User: The target is a CYTH domain-containing protein from Paenibacillaceae: METLFSGYGIEIIERDKKLFIQYDAGEIVDLMIEVEVTEDESIKAQKSDTDAYEVIIKLQNEKRPYNKLNY
The starting design is an 84-residue minibinder: MSKREQLKQLLRRGDPRKSESVRREALRLLRELAGSEEEAIKVLFEVLDEIVEEKMKNSPLFKFMLEERLPEIKEEYADLLFNQ

Structure prediction before any mutation:
């Protein structure tokens, strides 16, 4: 596992040749999750906080599968 | 840890809309923190604002995600806790 980026409230990691974005998807309650992303999504999410937000909204609109993180 | 901080940590860990135990404990803490329902609602809203501010400091994404939804969330929490 390798952390590729940390900023804007997200982390992007590489694990088993796959890319994941990790962020708090909760409103009031803390809900740390990770979502598998494409290389293009990873690159975009690293450009700015607005771009990171746009990627996250896309993931949510698609209802892309996610894993809850312990902590 | 103060009662106010206990309430904040409770609400960051559990959703009173989905858990009756969280709802009951939140109400218990609010009754200890306030002498009237009006004061309890004020304390609730202040705690919710504090949680959002803290999350926004750590993640600019919350500005985009919560800006328009917080008033609705506040009303939902207040209705749940005080209107059964």
């Amino acid at each position: 596992m390798e952390t590729l980026f940390s900023g804007y409230g997200i982390e992007i990691i590489e694990r088993d040749k796959k890319l994941f974005i990790q962020y708090d998807a909760g409103e009031i309650v803390d809900l740390m999750i990770e979502v598998e992303v494409t290389e293009d999504e990873s690159i975009k999410a690293q450009k700015s906080d607005t771009d990171a937000y746009e990627v996250i909204i896309k993931l949510q609109n698609e209802k892309r599968p996610y894993n809850k993180l312990n902590y | 840890m103060s009662k106010r901080e206990q309430l904040k940590q409770l609400l960051r860990r559990g959703d009173p809309r989905k858990s009756e135990s969280v709802r009951r404990e939140a109400l218990r803490l609010l009754r200890e923190l306030a002498g009237s329902e009006e004061e309890a609602i004020k304390v609730l809203f202040e705690v919710l604002d504090e949680i959002v501010e803290e999350k926004m400091k750590n993640s600019p994404l919350f500005k985009f995600m919560l800006e328009e939804r917080l008033p609705e969330i506040k009303e939902e929490y207040a209705d749940l806790l005080f209107n059964q």
Where do they meet?

Expert: The binder covers two target patches. One comprises D24 and the loop from G26 to D30, where acidic residues flank hydrophobic I28 and V29. The other is a helical face bearing D49, A52, Y53 and I56, beside Y8. All structures and binding effects here are computed, and only experiments could confirm them.

User: What does K55F do, in the binder's third helix?

Expert: It is expected to hurt badly. The lysine forms salt bridges with target D24 and D30 and hydrogen bonds to the backbone of E27, I28 and V29. Phenylalanine can supply neither, and the variant cannot be placed reliably on the target.

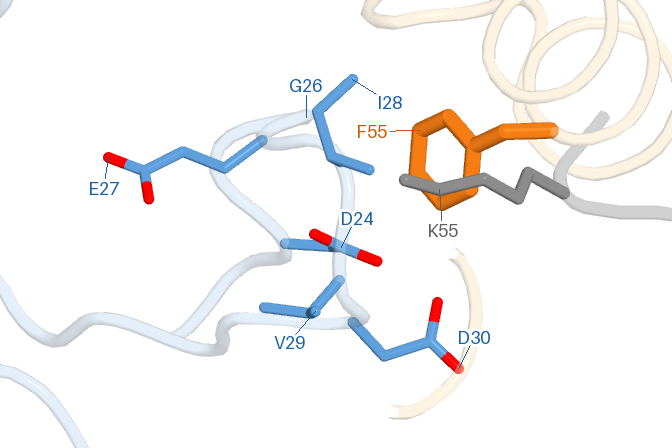
K55F, with the old side chain gray, the new one orange, and target D24 and G26 to D30 blue. Each close-up shows one of several predicted models, with close polar atoms joined by dashes; only those that persist from model to model count as bonds in the text.

User: And L61I, in the fourth helix?

Expert: No real change is expected. Leucine rests against target A52, Y53 and I56, whereas isoleucine keeps only Y53, suggesting that the other contacts are dispensable. The start remains the incumbent, meaning the best design so far.

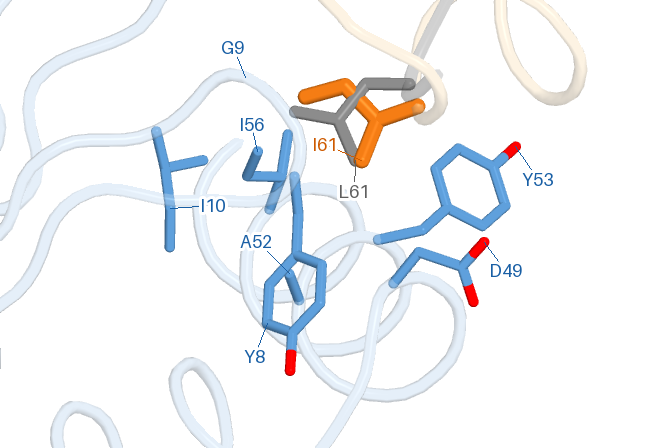
L61I among target Y8, A52, Y53 and I56.

User: What about P60V, next door?

Expert: This variant comes out about level. Proline lies against target Y8 and valine against D49, so one contact may simply substitute for another.

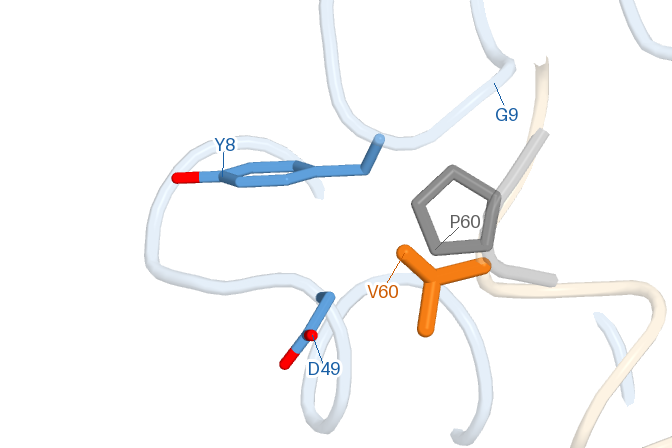
P60V beside target Y8, G9 and D49.

User: How does I51M fare, in the third helix?

Expert: It should make little difference. Both hydrophobic side chains meet target I28. Binder L61 also trades target A52 for Y23, without evident benefit.

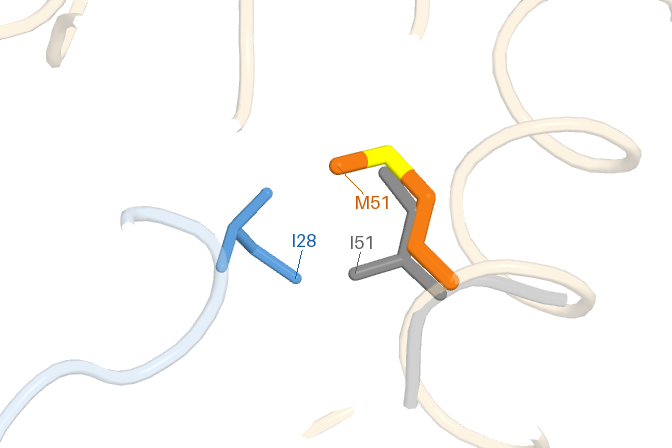
I51M next to target I28.

User: What happens with K55Y?

Expert: Expect it to hurt severely. No dependable bound arrangement emerges. Tyrosine has a hydroxyl, but a bulky neutral ring probably cannot replace a charged amine surrounded by the target's acids and backbone oxygens.

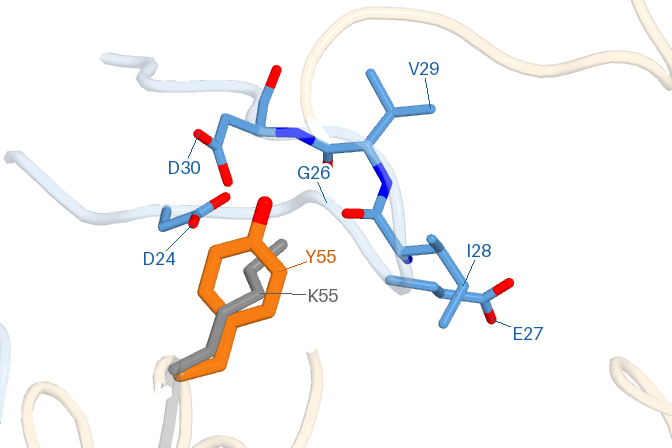
K55Y laid onto the earlier design's pose, with target D24 and G26 to D30.

User: And F64L, in the fourth helix?

Expert: This swap is expected to help, and the variant becomes the incumbent. Leucine stays against target D49 and Y53, although a backbone hydrogen bond to Y53 goes. Binder P60 now reaches target D49, binder M65 reaches target I56, and binder L61 exchanges target A52 for Y23. The smaller side chain may let the helix settle more snugly.

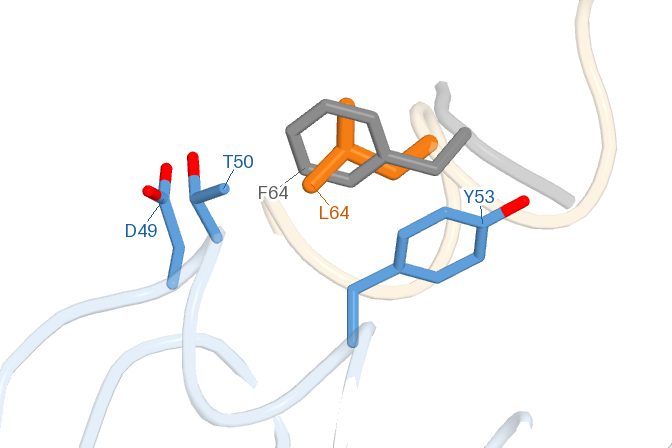
F64L facing target D49, T50 and Y53.

User: What does K55G do on that background?

Expert: It is expected to hurt greatly, again leaving no trustworthy placement. Glycine adds no bulk, so crowding alone cannot explain the results here. The likelier shared cause is losing lysine's salt bridges and hydrogen bonds.

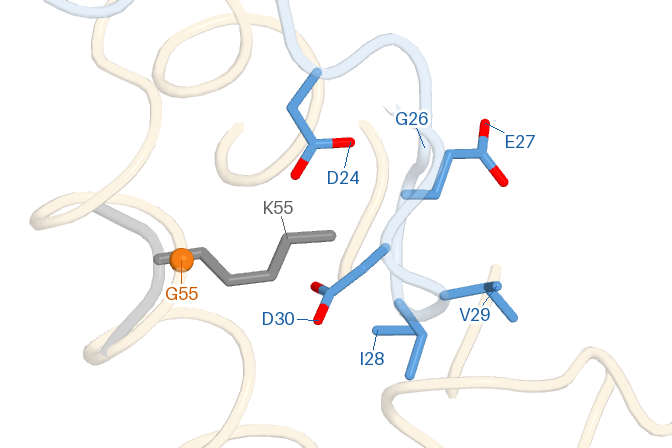
K55G laid onto the earlier design's pose, near target D24 and G26 to D30.

User: How about F62A, in the fourth helix?

Expert: This should hurt a great deal. In the incumbent, the ring only grazes target D24, G26 and E27, and alanine makes no lasting contact. However, binder K55 loses its hydrogen bond to target V29, binder L61 its backbone bond to target Y8, and binder L64 its contact with target D49. The ring may brace both patches.

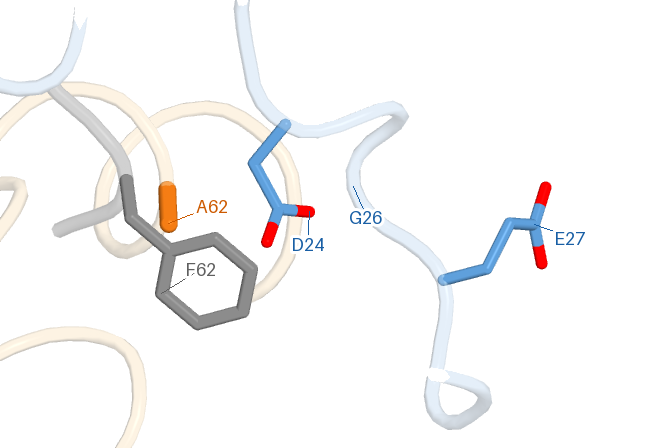
F62A near target D24, G26 and E27.

User: What about L11R, in the first helix?

Expert: It is expected to hurt sharply. Leucine merely brushes target I28 and V29, while arginine lies against V29 and D30, making a salt bridge and backbone hydrogen bond with D30. Binder D15 also gains target V29, but binder R12 loses its packing and backbone bond with target D30. The new arginine seems to displace a useful neighbor.

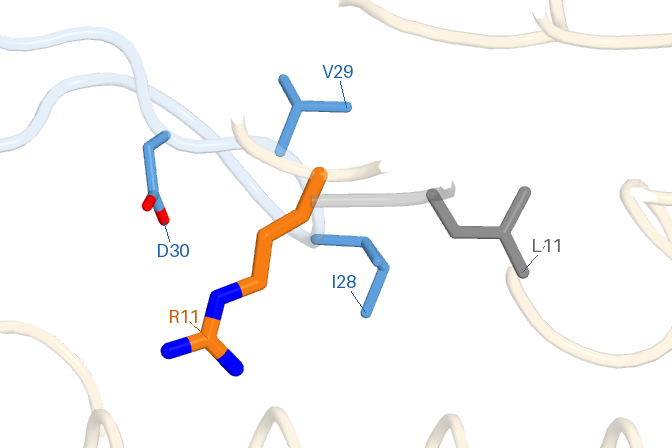
L11R alongside target I28, V29 and D30.

User: And R69Y, in the fourth helix?

Expert: The prediction is that it hurts. Arginine forms a salt bridge with target E27, whereas uncharged tyrosine finds no stable partner.

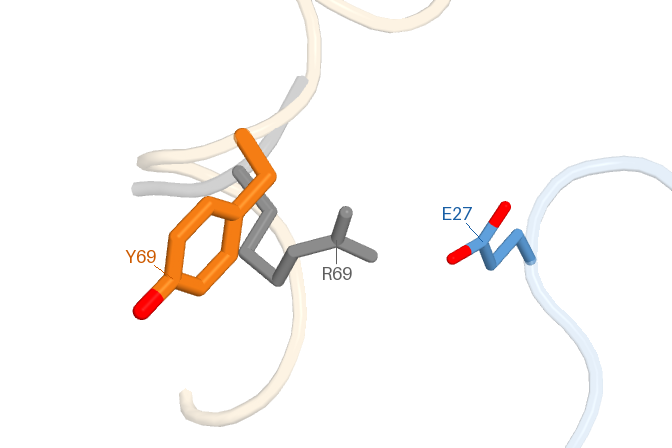
R69Y near target E27.

User: What does Y77L do, farther along that helix?

Expert: That is also expected to hurt. Tyrosine helps cover target I28, and leucine holds no consistent contact, presumably because it is too short.

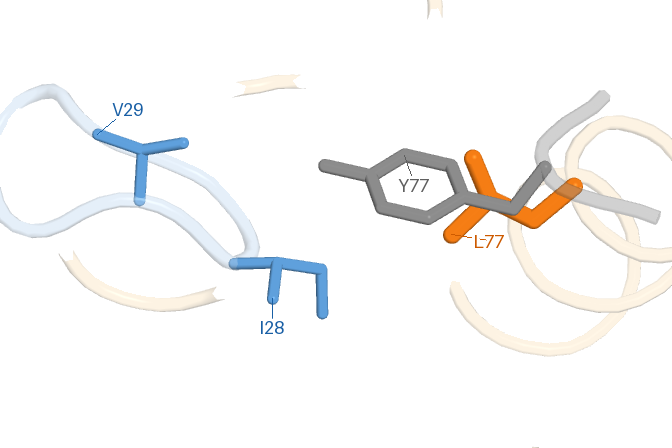
Y77L with target I28 and V29.

User: How does M65F fare, in the same helix?

Expert: It should hurt. Methionine fits against target Y23, Y53 and I56, and phenylalanine exchanges Y23 for I57. Binder L61 shifts toward target D49 and A52, losing Y23 and its backbone bond to Y8, while binder P60 loses target D49. The rigid ring may push the helix out of position.

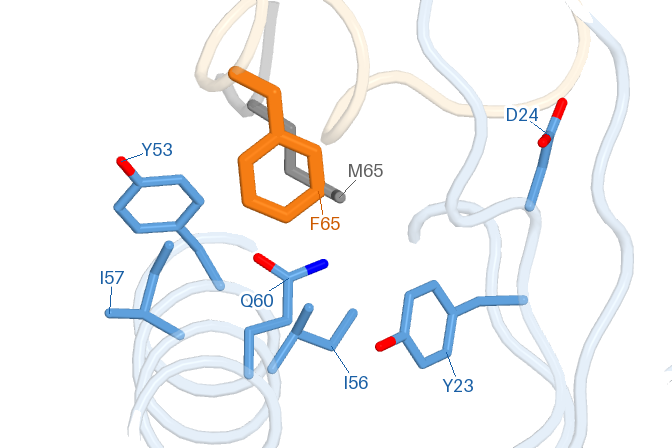
M65F among target Y23, Y53, I56 and I57.

User: And P60K?

Expert: This swap is expected to hurt. Lysine gains a salt bridge to target D49 and a backbone hydrogen bond to Y8, but gives up proline's packing against both. Since valine was tolerated earlier, compact nonpolar contact may matter more here than an ion pair.

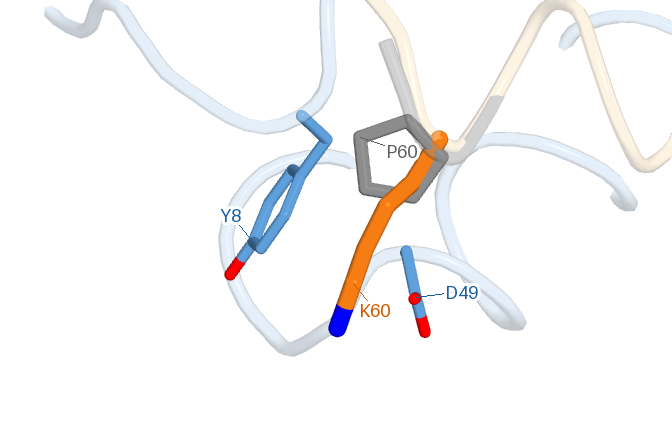
P60K beside target Y8 and D49.

User: What about R69K?

Expert: Predicted binding is about unchanged, so the incumbent stays. The salt bridge to target E27 dwindles to a glancing contact. Given the result with tyrosine, a positive charge nearby may be enough.

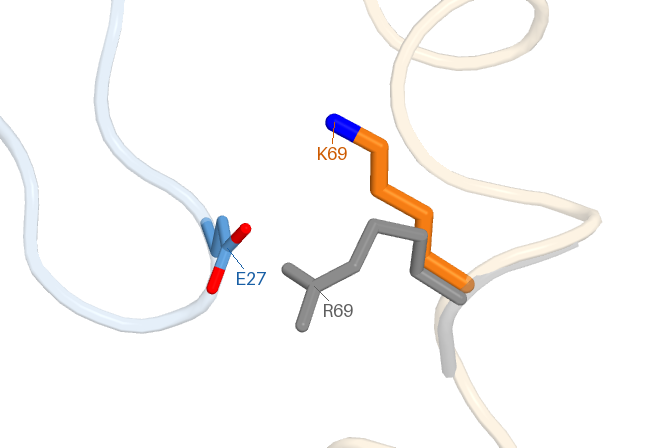
R69K near target E27.

User: What happens with M65V?

Expert: Expect it to hurt. Valine touches target E27 instead of Y23, Y53 and I56. Binder F62 gains target D24, but binder R17, L61 and L64 lose links to target E27, Y8 and D49, respectively. Together with M65F, this suggests the site suits a long, flexible side chain.

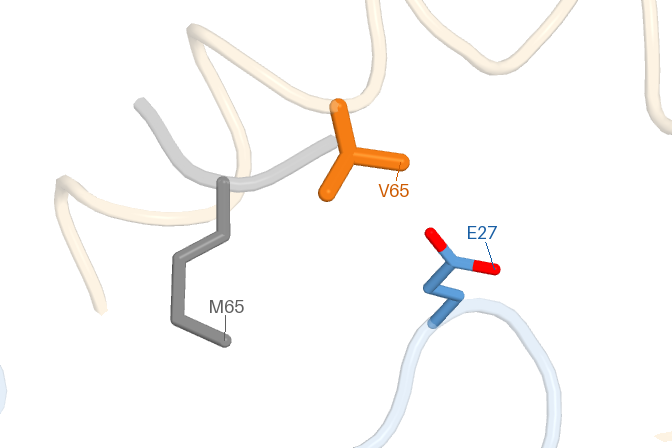
M65V near target E27, with the old binder laid onto the new pose.

User: And L48I, in the third helix?

Expert: It is expected to help, and joins F64L in the incumbent. Both isomers sit against target I28, so the contacts do not explain the gain.

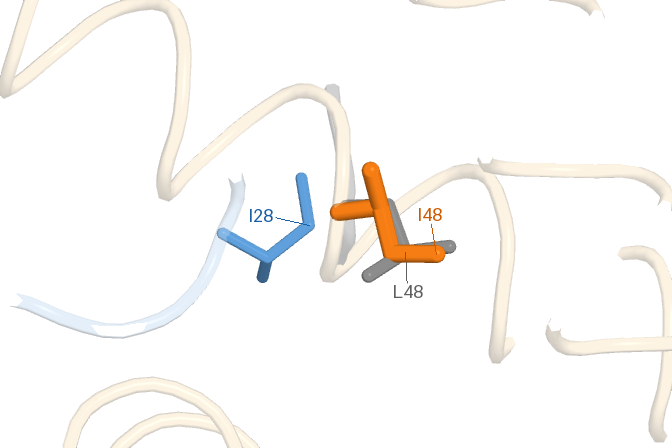
L48I next to target I28.

User: How does L61V do?

Expert: The swap should help, and it is carried forward. Valine keeps the backbone hydrogen bond to target Y8 and nestles against Y8 and I10 instead of Y53 and I56, while binder L64 loses target D49. Packing beside that bond may steady it, something isoleucine did not offer on the starting background.

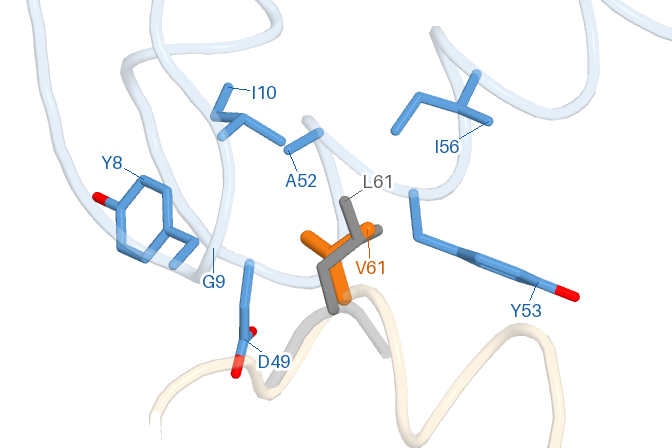
L61V among target Y8, I10, Y53 and I56.

User: What about I73L, in the fourth helix?

Expert: It looks neutral and is not kept. Either side chain covers target E27 and I28, and extra packing of binder R69 against target E27 brings no clear advantage.

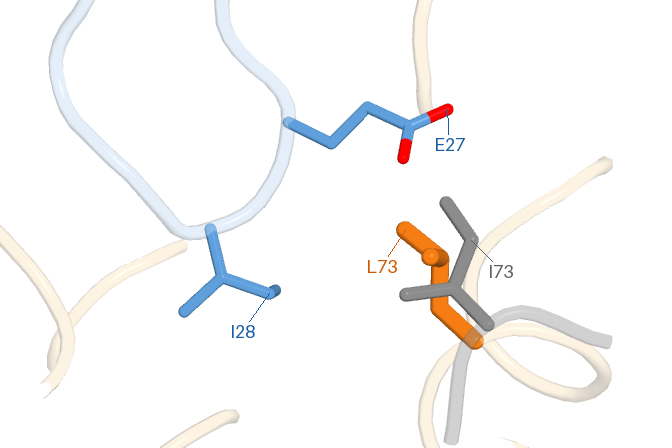
I73L beside target E27 and I28.

User: And L64N?

Expert: It is expected to hurt. Asparagine still meets target Y53, and binder V61 gains target A52, but binder M65 loses target I56. A polar amide is probably a poorer partner than leucine for the tyrosine ring.

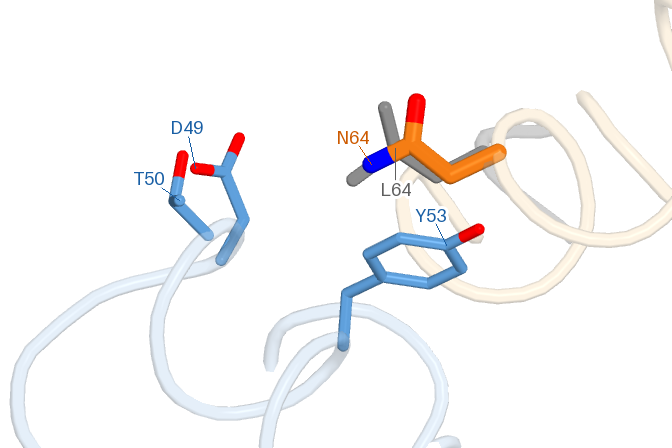
L64N facing target D49, T50 and Y53.

User: Which design ranks highest overall?

Expert: F64L/L48I/L61V, which is predicted to be far better than the start and has a confidently modelled interface. Its sequence is: MSKREQLKQLLRRGDPRKSESVRREALRLLRELAGSEEEAIKVLFEVIDEIVEEKMKNSPVFKLMLEERLPEIKEEYADLLFNQ

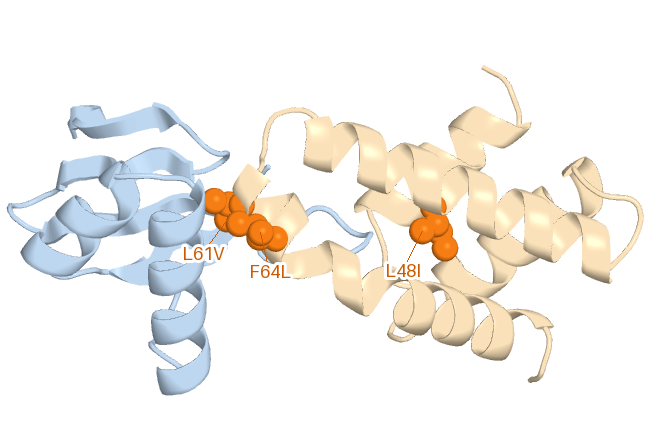
The whole final complex, target pale blue and binder pale orange, with the side chains of F64L/L48I/L61V as orange spheres.

User: So what does this target want from a binder?

Expert: At the target's acidic loop, the predictions favor well-placed positive charge: binder K55 above all, with R12 at target D30, and binder R17 plus arginine or lysine at 69 near target E27. Target I28 is best surrounded by hydrophobic side chains, here binder I48, I51, I73 and Y77.

On the other patch, they favor modestly sized nonpolar binder residues: proline or valine at 60, valine at 61 against target Y8 and I10, leucine at 64 against target Y53, and flexible methionine at 65 across target Y23, Y53 and I56. Binder F62 is worth keeping despite its light contact.

They disfavor replacing binder K55, putting arginine at 11, shortening 62 or 77, removing the charge at 69, placing lysine at 60 or asparagine at 64, and using an aromatic or short branched residue at 65.